Shaping a nanobody against a bacterial DUF4180 protein

The target is a bacterial DUF4180 domain-containing protein, possibly just one domain of it. The binding site is mostly helical, with small contributions from a loop and a strand.

Target sequence: MTIVSPWFELPPQPAGTFDPRAVITACIESGSHALLMDHDALPPAFFDLSTGAAGALVQGLTQYEIRMAGVVPDASIHSRPFQDFAREANRGRWFRFFPDREQAVAWLSAE

Starting nanobody: EVQLVESGGGLVKPGGSLRLSCAASGRTSSINTMAWFRQAPGKEREFVSAIIPFGIALYADSVKGRFTISRDNAKNSLYLQMNSLRAEDTAVYYCAAQLRFGAVKDPENYDYWGQGTLVTVSS

Predicted complex (target, then binder):
């Protein structure tokens, strides 16, 4: 008997474009209120805060009460603004960033 | 309805400093991002700096290290401290507010604008 995962895992995303609306829609259509984005599901546009992509995703997560865990193996390679953003996110309840998948899954599962 | 009013512009010598202010009023609780843009004569309006959620500051490369953006939520005010001013910083500076998230450096993604304040950097 296959156990249905309590979270929706976003498939790897192509480099270049990132559509936060499509991500939220996919999670809703899965019936889950938990979203996992492994490192290959977080494209460069997400890490560039000036694109607005991270903000739009967070707004959708909050609006539809979806908890999201993102895997960022080495935060230090990203911009200072992104590092500050991730630090502040990790103080909240709706989305957090972790250095590996195991920690991300543990957080999604605990709540 | 959001109203934005800039102040603090003026004439300053190269190497000098100015501090711009932007007072926001109206339904300010819905503002996600506030920014400064500038427009020099004969040029298109260009991004200078923004504060996005969590108080994170973003800067155009041309002003990074010289300009500092800050926001006082209690006063609903946005500030731009401009140091080490250069002739190419001469422009009308605009305060802008974004209600919906979009590309931060694109003026078309901002819903409200102030009237602008002139900064002239000249000997």
């Amino acid at each position: 008997m296959t156990i249905v995962s309590p979270w929706f895992e976003l498939p790897p995303q192509p480099a270049g474009t990132f559509d936060p609306r499509a991500v939220i829609t996919a999670c809703i259509e899965s019936g889950s209120h938990a979203l996992l984005m492994d490192h290959d599901a977080l494209p460069p546009a997400f890490f560039d805060l000036s694109t607005g992509a991270a903000g739009a995703l967070v707004q959708g997560l909050t609006q539809y009460e979806i908890r999201m865990a993102g895997v960022v193996p080495d935060a230090s390679i990203h911009s200072r603004p992104f590092q500050d953003f991730a630090r502040e996110a990790n103080r909240g309840r709706w989305f957090r960033f972790f250095p590996d998948r195991e920690q991300a899954v543990a957080w999604l599962s605990a709540e | 309805e959001v109203q934005l009013v800039e102040s603090g512009g003026g004439l300053v010598k190269p190497g000098g400093s100015l501090r711009l202010s932007c007072a926001a009023s109206g339904r300010t609780s819905s503002i996600n991002t506030m920014a400064w843009f500038r427009q020099a004569p004969g040029k298109e309006r260009e991004f200078v700096s923004a504060i996005i959620p969590f108080g994170i500051a973003l800067y155009a490369d041309s002003v990074k290290g010289r300009f500092t953006i800050s926001r006082d939520n209690a006063k609903n005010s946005l500030y731009l401290q401009m140091n080490s001013l250069r002739a190419e910083d001469t422009a009308v500076y605009y305060c802008a507010a974004q209600l919906r998230f979009g590309a931060v450096k694109d003026p078309e993604n901002y819903d409200y604008w102030g009237q602008g304040t002139l900064v002239t950097v000249s000997s």

The nanobody's CDR2 loop meets a largely hydrophobic patch around target Leu49, Pro81 and Phe85, while CDR3 lies along the stretch from target Ser50 to Gln59. Numbering is sequential along each chain, not by an antibody scheme. All structures and outcomes here come from computation, and none has been measured. Each variant is made from the working design, the best one so far, and mutations are always in the nanobody.

1. What happens with Phe54 to Tyr and Ile56 to Val? Phe54 rests against target Phe85, Glu88, Ala89 and Phe95, and Ile56 against Pro81, Asp84 and Phe85. The pair is expected to help and is carried forward. Tyr54 trades target Phe95 for Val58, while Val56 keeps the same partners. The hydroxyl-bearing ring may suit this partly polar surface, but neither mutation can be credited alone.

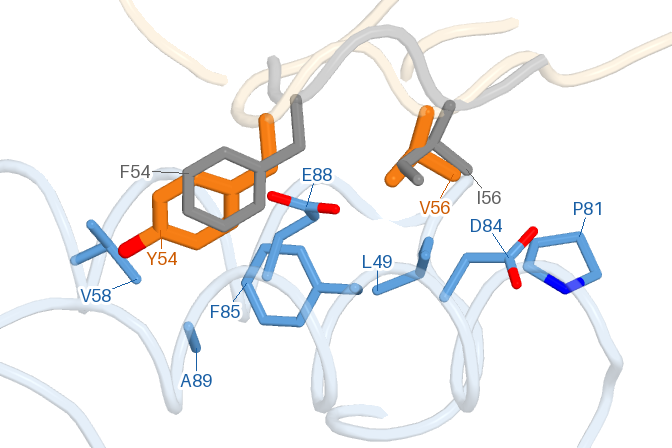
Phe54 to Tyr and Ile56 to Val, with old side chains gray, new ones orange, and target residues including Val58, Pro81 and Phe85 blue. Throughout, dashed lines are the polar contacts of just the one model drawn; some don't hold up in repeat predictions, and the text doesn't count them.

2. How do Ile52 to Val and Tyr54 to Arg fare? Ile52 touches target Leu49, and Tyr54 touches Val58, Phe85, Glu88 and Ala89. The predicted effect is strongly negative, so the working design stands. The variant cannot be placed reliably on the target. Despite nearby target Glu88, a flexible, charged arginine may be a poor substitute for a ring among nonpolar neighbors.

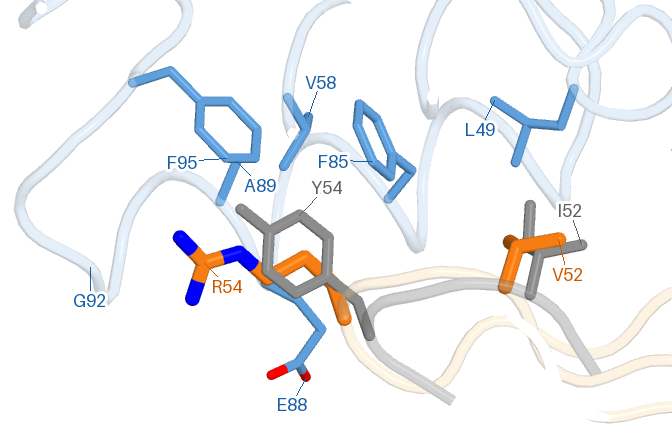
Ile52 to Val and Tyr54 to Arg, near target Leu49, Phe85 and Glu88.

3. What about Tyr54 to Trp with Val104 to Gln? Tyr54 sits by target Phe85, while Val104 packs against target Ser50 and shares a backbone hydrogen bond with it. This variant is expected to be a far weaker binder and is dropped. No dependable pose emerges. Tryptophan may be too bulky, or glutamine may unsettle the CDR3 contact.

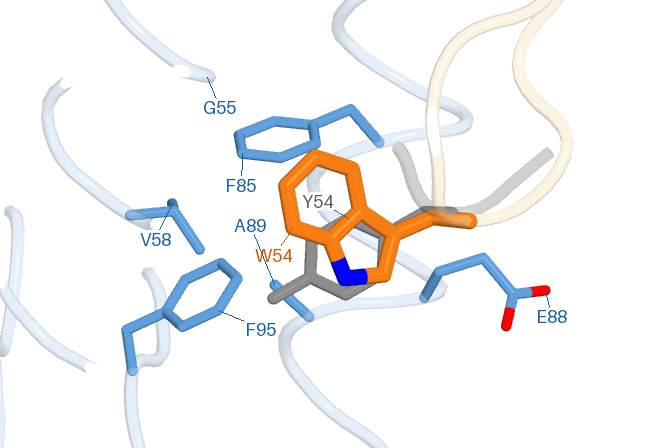
Tyr54 to Trp, among target Val58, Phe85, Glu88 and Phe95.

4. What follows from Pro53 to Leu and Val56 to Ile? Pro53 only grazes target Phe85, and Val56 contacts Pro81, Asp84 and Phe85. The pair is predicted to boost binding and joins the working design. Leu53 packs against target Gly55, Val58 and Phe85, and Ile56 adds Leu49, although Tyr54 loses Val58. Fuller hydrophobic packing is the likely reason.

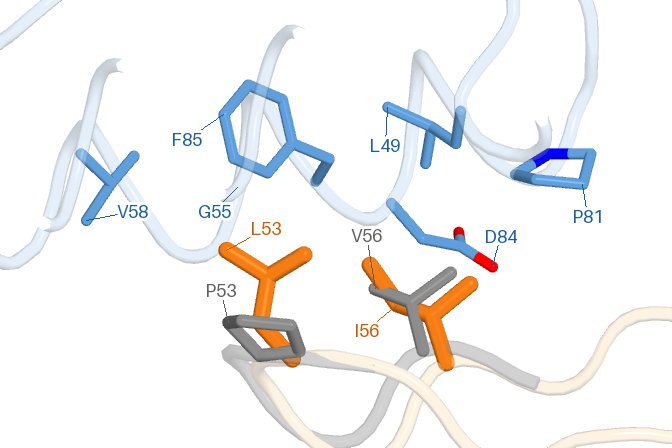
Pro53 to Leu and Val56 to Ile, with target Leu49, Gly55, Val58 and Phe85.

5. What do Ile52 to Gly and Phe101 to Tyr do? Ile52 leans on target Leu49, and Phe101 covers Gly55, Ala56 and Gln59. They are expected to hurt greatly and are not kept. The binding pose becomes uncertain. Glycine removes a hydrophobic side chain and may loosen CDR2, though the added hydroxyl could also contribute.

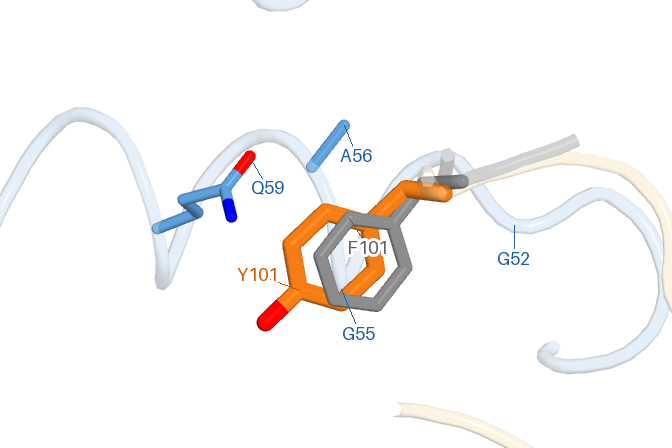
Phe101 to Tyr, overlaid on the earlier design's pose beside target Gly55, Ala56 and Gln59.

6. How does the design respond to Asn32 to Ser and Val104 to Ile? Asn32, in CDR1, brushes target Gln59, and Val104 contacts Ser50. The predicted effect is about neutral, and the working design stays. Ser32 has no lasting contact, while Ile104 preserves the packing and backbone hydrogen bond with target Ser50, probably because it is so similar to valine.

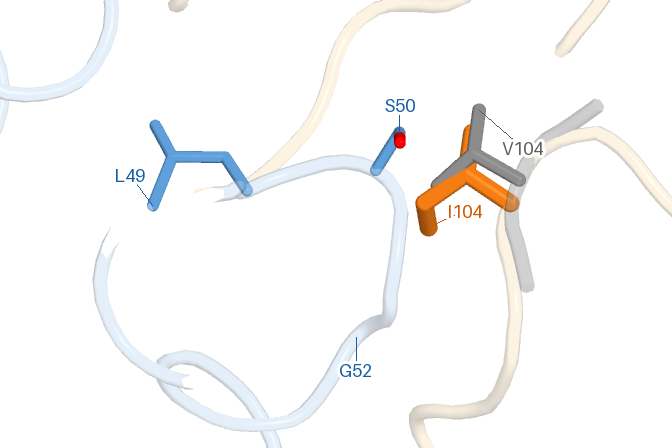
Val104 to Ile, next to target Leu49, Ser50 and Gly52.

7. What if Tyr54 to Arg accompanies Leu58 to Thr? Tyr54 now meets target Phe85, Glu88, Ala89 and Phe95, while Leu58 spans Ser50 and Pro81. The variant is far inferior by the score and is set aside. It has no trustworthy pose, perhaps because both mutations bring polar groups into hydrophobic packing.

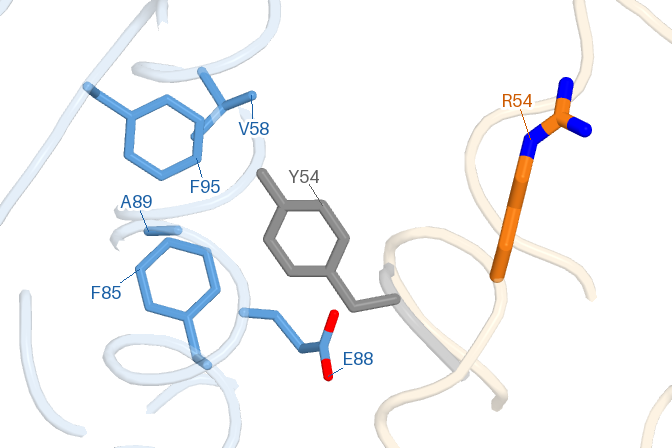
Tyr54 to Arg, with target Phe85, Glu88, Ala89 and Phe95.

8. Where do Ile56 to Tyr and Val104 to Ala lead? Ile56 nestles among target Leu49, Pro81, Asp84 and Phe85, and Val104 lies against Ser50. They are predicted to diminish binding sharply and are discarded. No clear arrangement is found. Tyrosine may crowd its neighbors, while alanine offers less surface for packing.

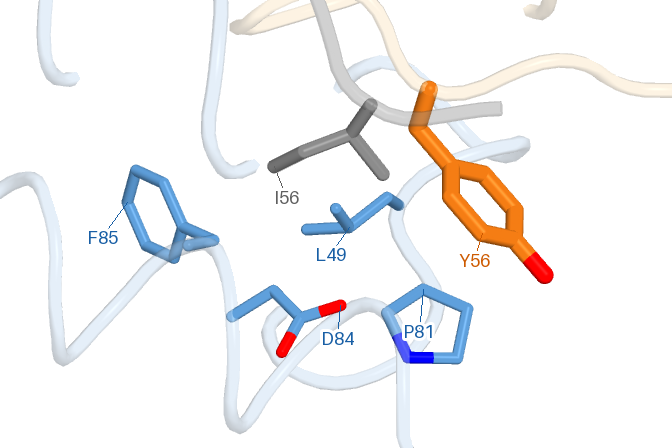
Ile56 to Tyr, among target Leu49, Pro81, Asp84 and Phe85.

9. What comes of Tyr54 to Arg with Ala57 to Trp? Tyr54 occupies the patch around target Phe85, and Ala57 scarcely reaches Pro81. A much weaker binder is expected, so neither is adopted. The pose is again unresolved. Every variant with Arg54 fares this way, which casts suspicion on arginine, although it always comes with a second mutation, here a very bulky one.

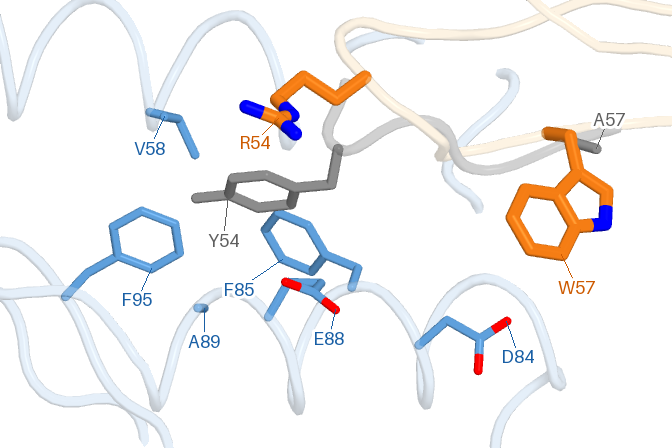
Tyr54 to Arg and Ala57 to Trp, overlaid on the earlier design's pose near target Asp84, Phe85 and Glu88.

10. How do Phe101 to Leu and Gly102 to Phe compare with the working design? Phe101 lies on target Gly55, Ala56 and Gln59, while Gly102 skims Ser50, Thr51 and Gly52. The predicted effect is negative, and both are left behind. Leu101 keeps the same partners, Phe102 makes only glancing contact, and nanobody Ala103 gains packing on target Thr51. These contacts do not explain the decline, though losing a flat ring or glycine's flexibility might.

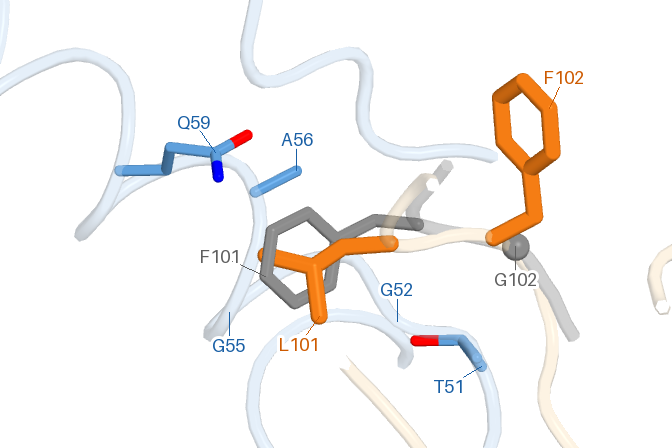
Phe101 to Leu and Gly102 to Phe, beside target Thr51, Gly55, Ala56 and Gln59.

11. What is the effect of Ile52 to Thr with Tyr54 to Phe? Ile52 contacts target Leu49, and Tyr54 the Phe85 patch. The pair is expected to hurt badly and is rejected. No reliable complex is modelled. Since the starting design accommodates Phe54, the smaller, more polar Thr52 is the likelier cause.

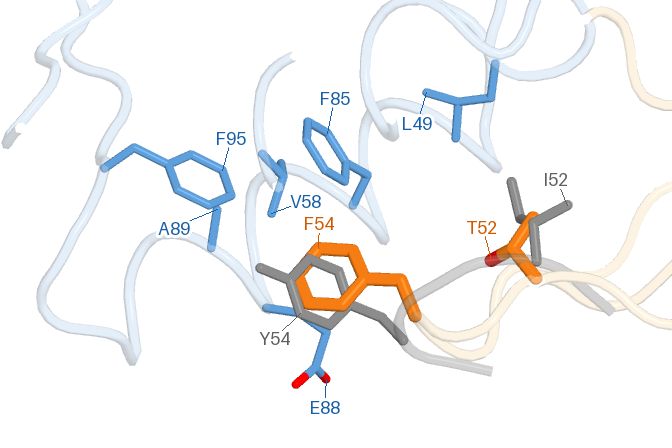
Ile52 to Thr and Tyr54 to Phe, overlaid on the earlier design's pose by target Leu49, Phe85 and Phe95.

12. What about Arg100 to Gly and Lys105 to Gln? Arg100 has no persistent target contact, and Lys105 rests on target Ser50. This variant is superior by the score and becomes the working design. Neither new residue holds a contact, but nanobody Ala103 now packs against target Thr51. Removing positive charges or adding flexibility may let CDR3 settle, though the contacts leave the cause open.

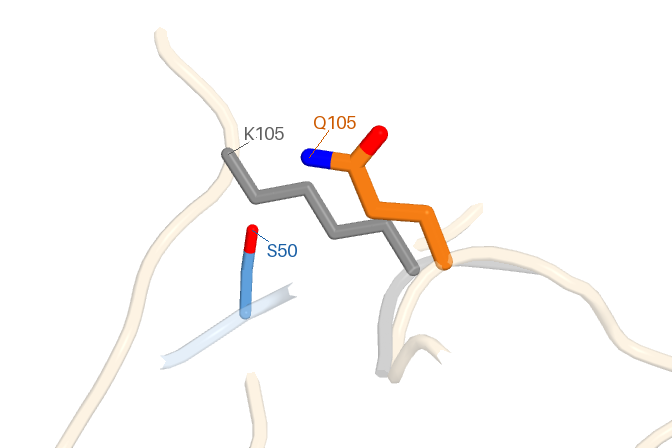
Lys105 to Gln, beside target Ser50.

13. What happens with Ile56 to Thr and Phe101 to Ser? Ile56 touches target Leu49, Pro81, Asp84 and Phe85, and Phe101 touches Gly55, Ala56 and Gln59. The mutations are predicted to diminish binding greatly and are not retained. Thr56 keeps only Pro81, Ser101 packs on Ala56 and hydrogen-bonds to Gln59, and nanobody Leu53 loses target Phe85. The new bond apparently cannot repay so much lost packing.

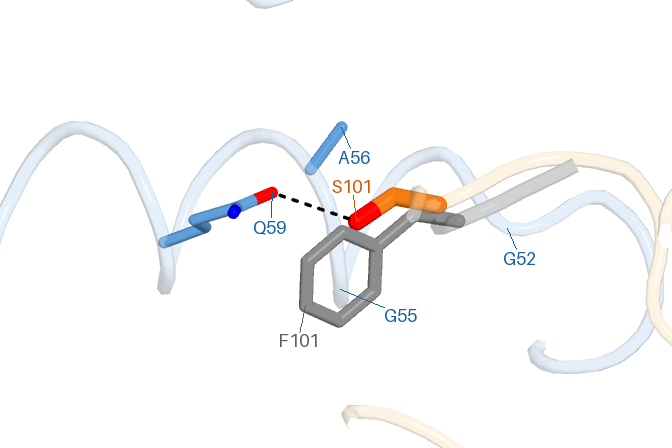
Phe101 to Ser, with target Gly55, Ala56 and Gln59.

14. How do Tyr54 to Phe and Ala103 to Pro fare? Tyr54 currently contacts target Phe85, Glu88 and Phe95, while Ala103 packs against target Thr51 and bonds to its backbone. The variant is expected to be a weaker binder and is dropped. Phe54 adds target Ala89, and Pro103 keeps its packing but loses the hydrogen bond. Proline lacks an amide hydrogen and restricts the backbone, making it the likely cause.

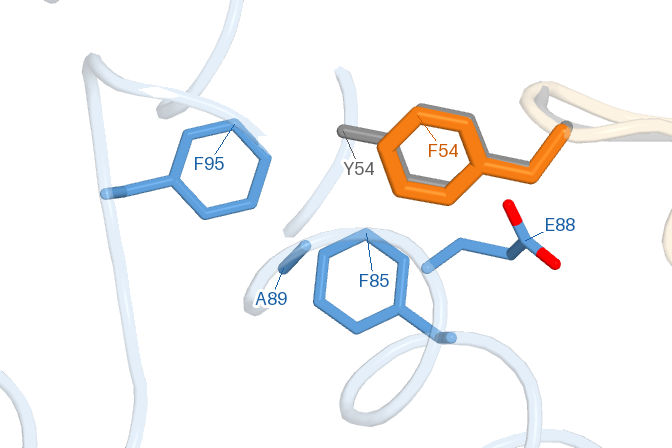
Tyr54 to Phe, against target Phe85, Glu88, Ala89 and Phe95.

15. What if Tyr54 to Phe comes with Asn32 to Ala? Tyr54 has the same partners as before, and Asn32 lightly touches target Gln59. Predicted binding is essentially unchanged, and the working design stands. Ala32 makes no stable contact, and Phe54 again adds target Ala89. This suggests that the hydroxyl matters little here and that proline caused the previous decline.

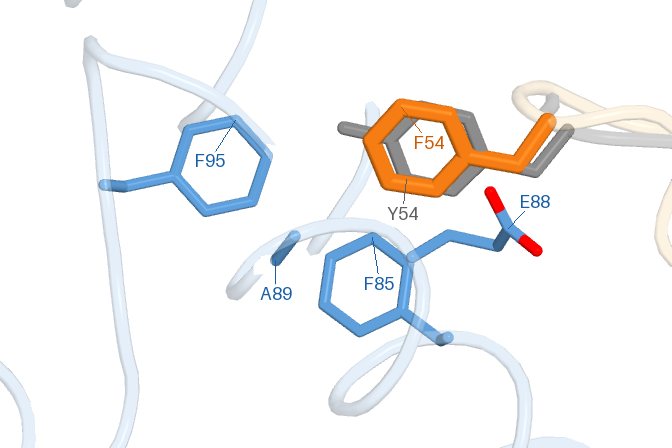
Tyr54 to Phe, with target Phe85, Glu88, Ala89 and Phe95 around it.

16. What do Leu53 to Ile and Tyr54 to Pro bring? Leu53 meets target Gly55, Val58 and Phe85, and Tyr54 meets Phe85, Glu88 and Phe95. The predicted effect is severely negative, and neither is kept. No convincing pose results. Proline removes the aromatic ring and, beside a beta-branched isoleucine, may distort CDR2.

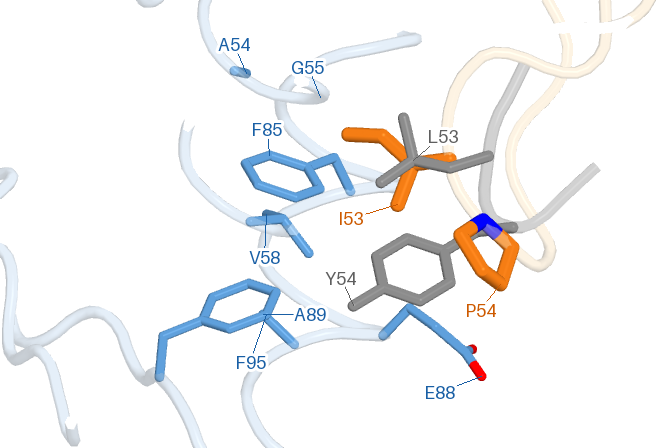
Leu53 to Ile and Tyr54 to Pro, near target Gly55, Val58, Phe85 and Phe95.

The best design overall is variant 12, which differs from the start by Pro53 to Leu, Phe54 to Tyr, Arg100 to Gly and Lys105 to Gln. It is far superior to the start by the score, and its interface is predicted with moderate confidence.

Final sequence: EVQLVESGGGLVKPGGSLRLSCAASGRTSSINTMAWFRQAPGKEREFVSAIILYGIALYADSVKGRFTISRDNAKNSLYLQMNSLRAEDTAVYYCAAQLGFGAVQDPENYDYWGQGTLVTVSS

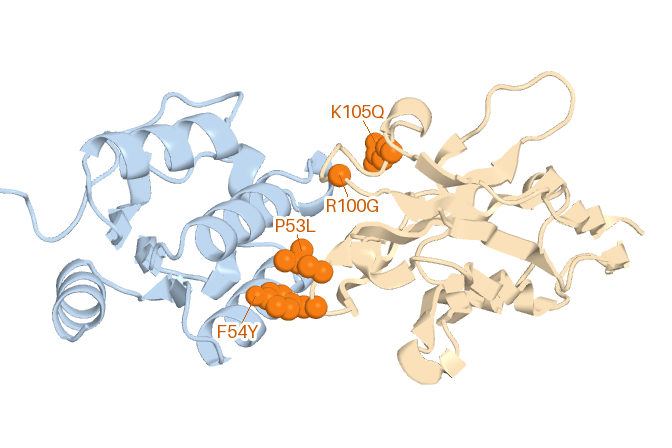
The final complex, with the target pale blue, the nanobody pale orange, and side chains that differ from the start as orange spheres.

The predictions favor a hydrophobic CDR2 covering target Leu49, Val58, Pro81 and Phe85. That means Ile52, Leu53 and Leu58, a branched aliphatic residue at 56 and tyrosine or phenylalanine at 54. In CDR3, they favor Phe101 over the target helix at Gly55, Ala56 and Gln59, plus backbone hydrogen bonds from Ala103 to target Thr51 and from valine or isoleucine at 104 to target Ser50. Uncharged residues at nanobody positions 100 and 105 are favored as a pair, and position 32 appears tolerant.

Because the mutations come in pairs, the cautions are inferences. The predictions argue against shrinking nanobody position 52, putting arginine, tryptophan or proline at 54, or placing tyrosine at 56. They also disfavor small polar residues at 56, 58 and 101, and a proline at 103 that gives up the backbone bond.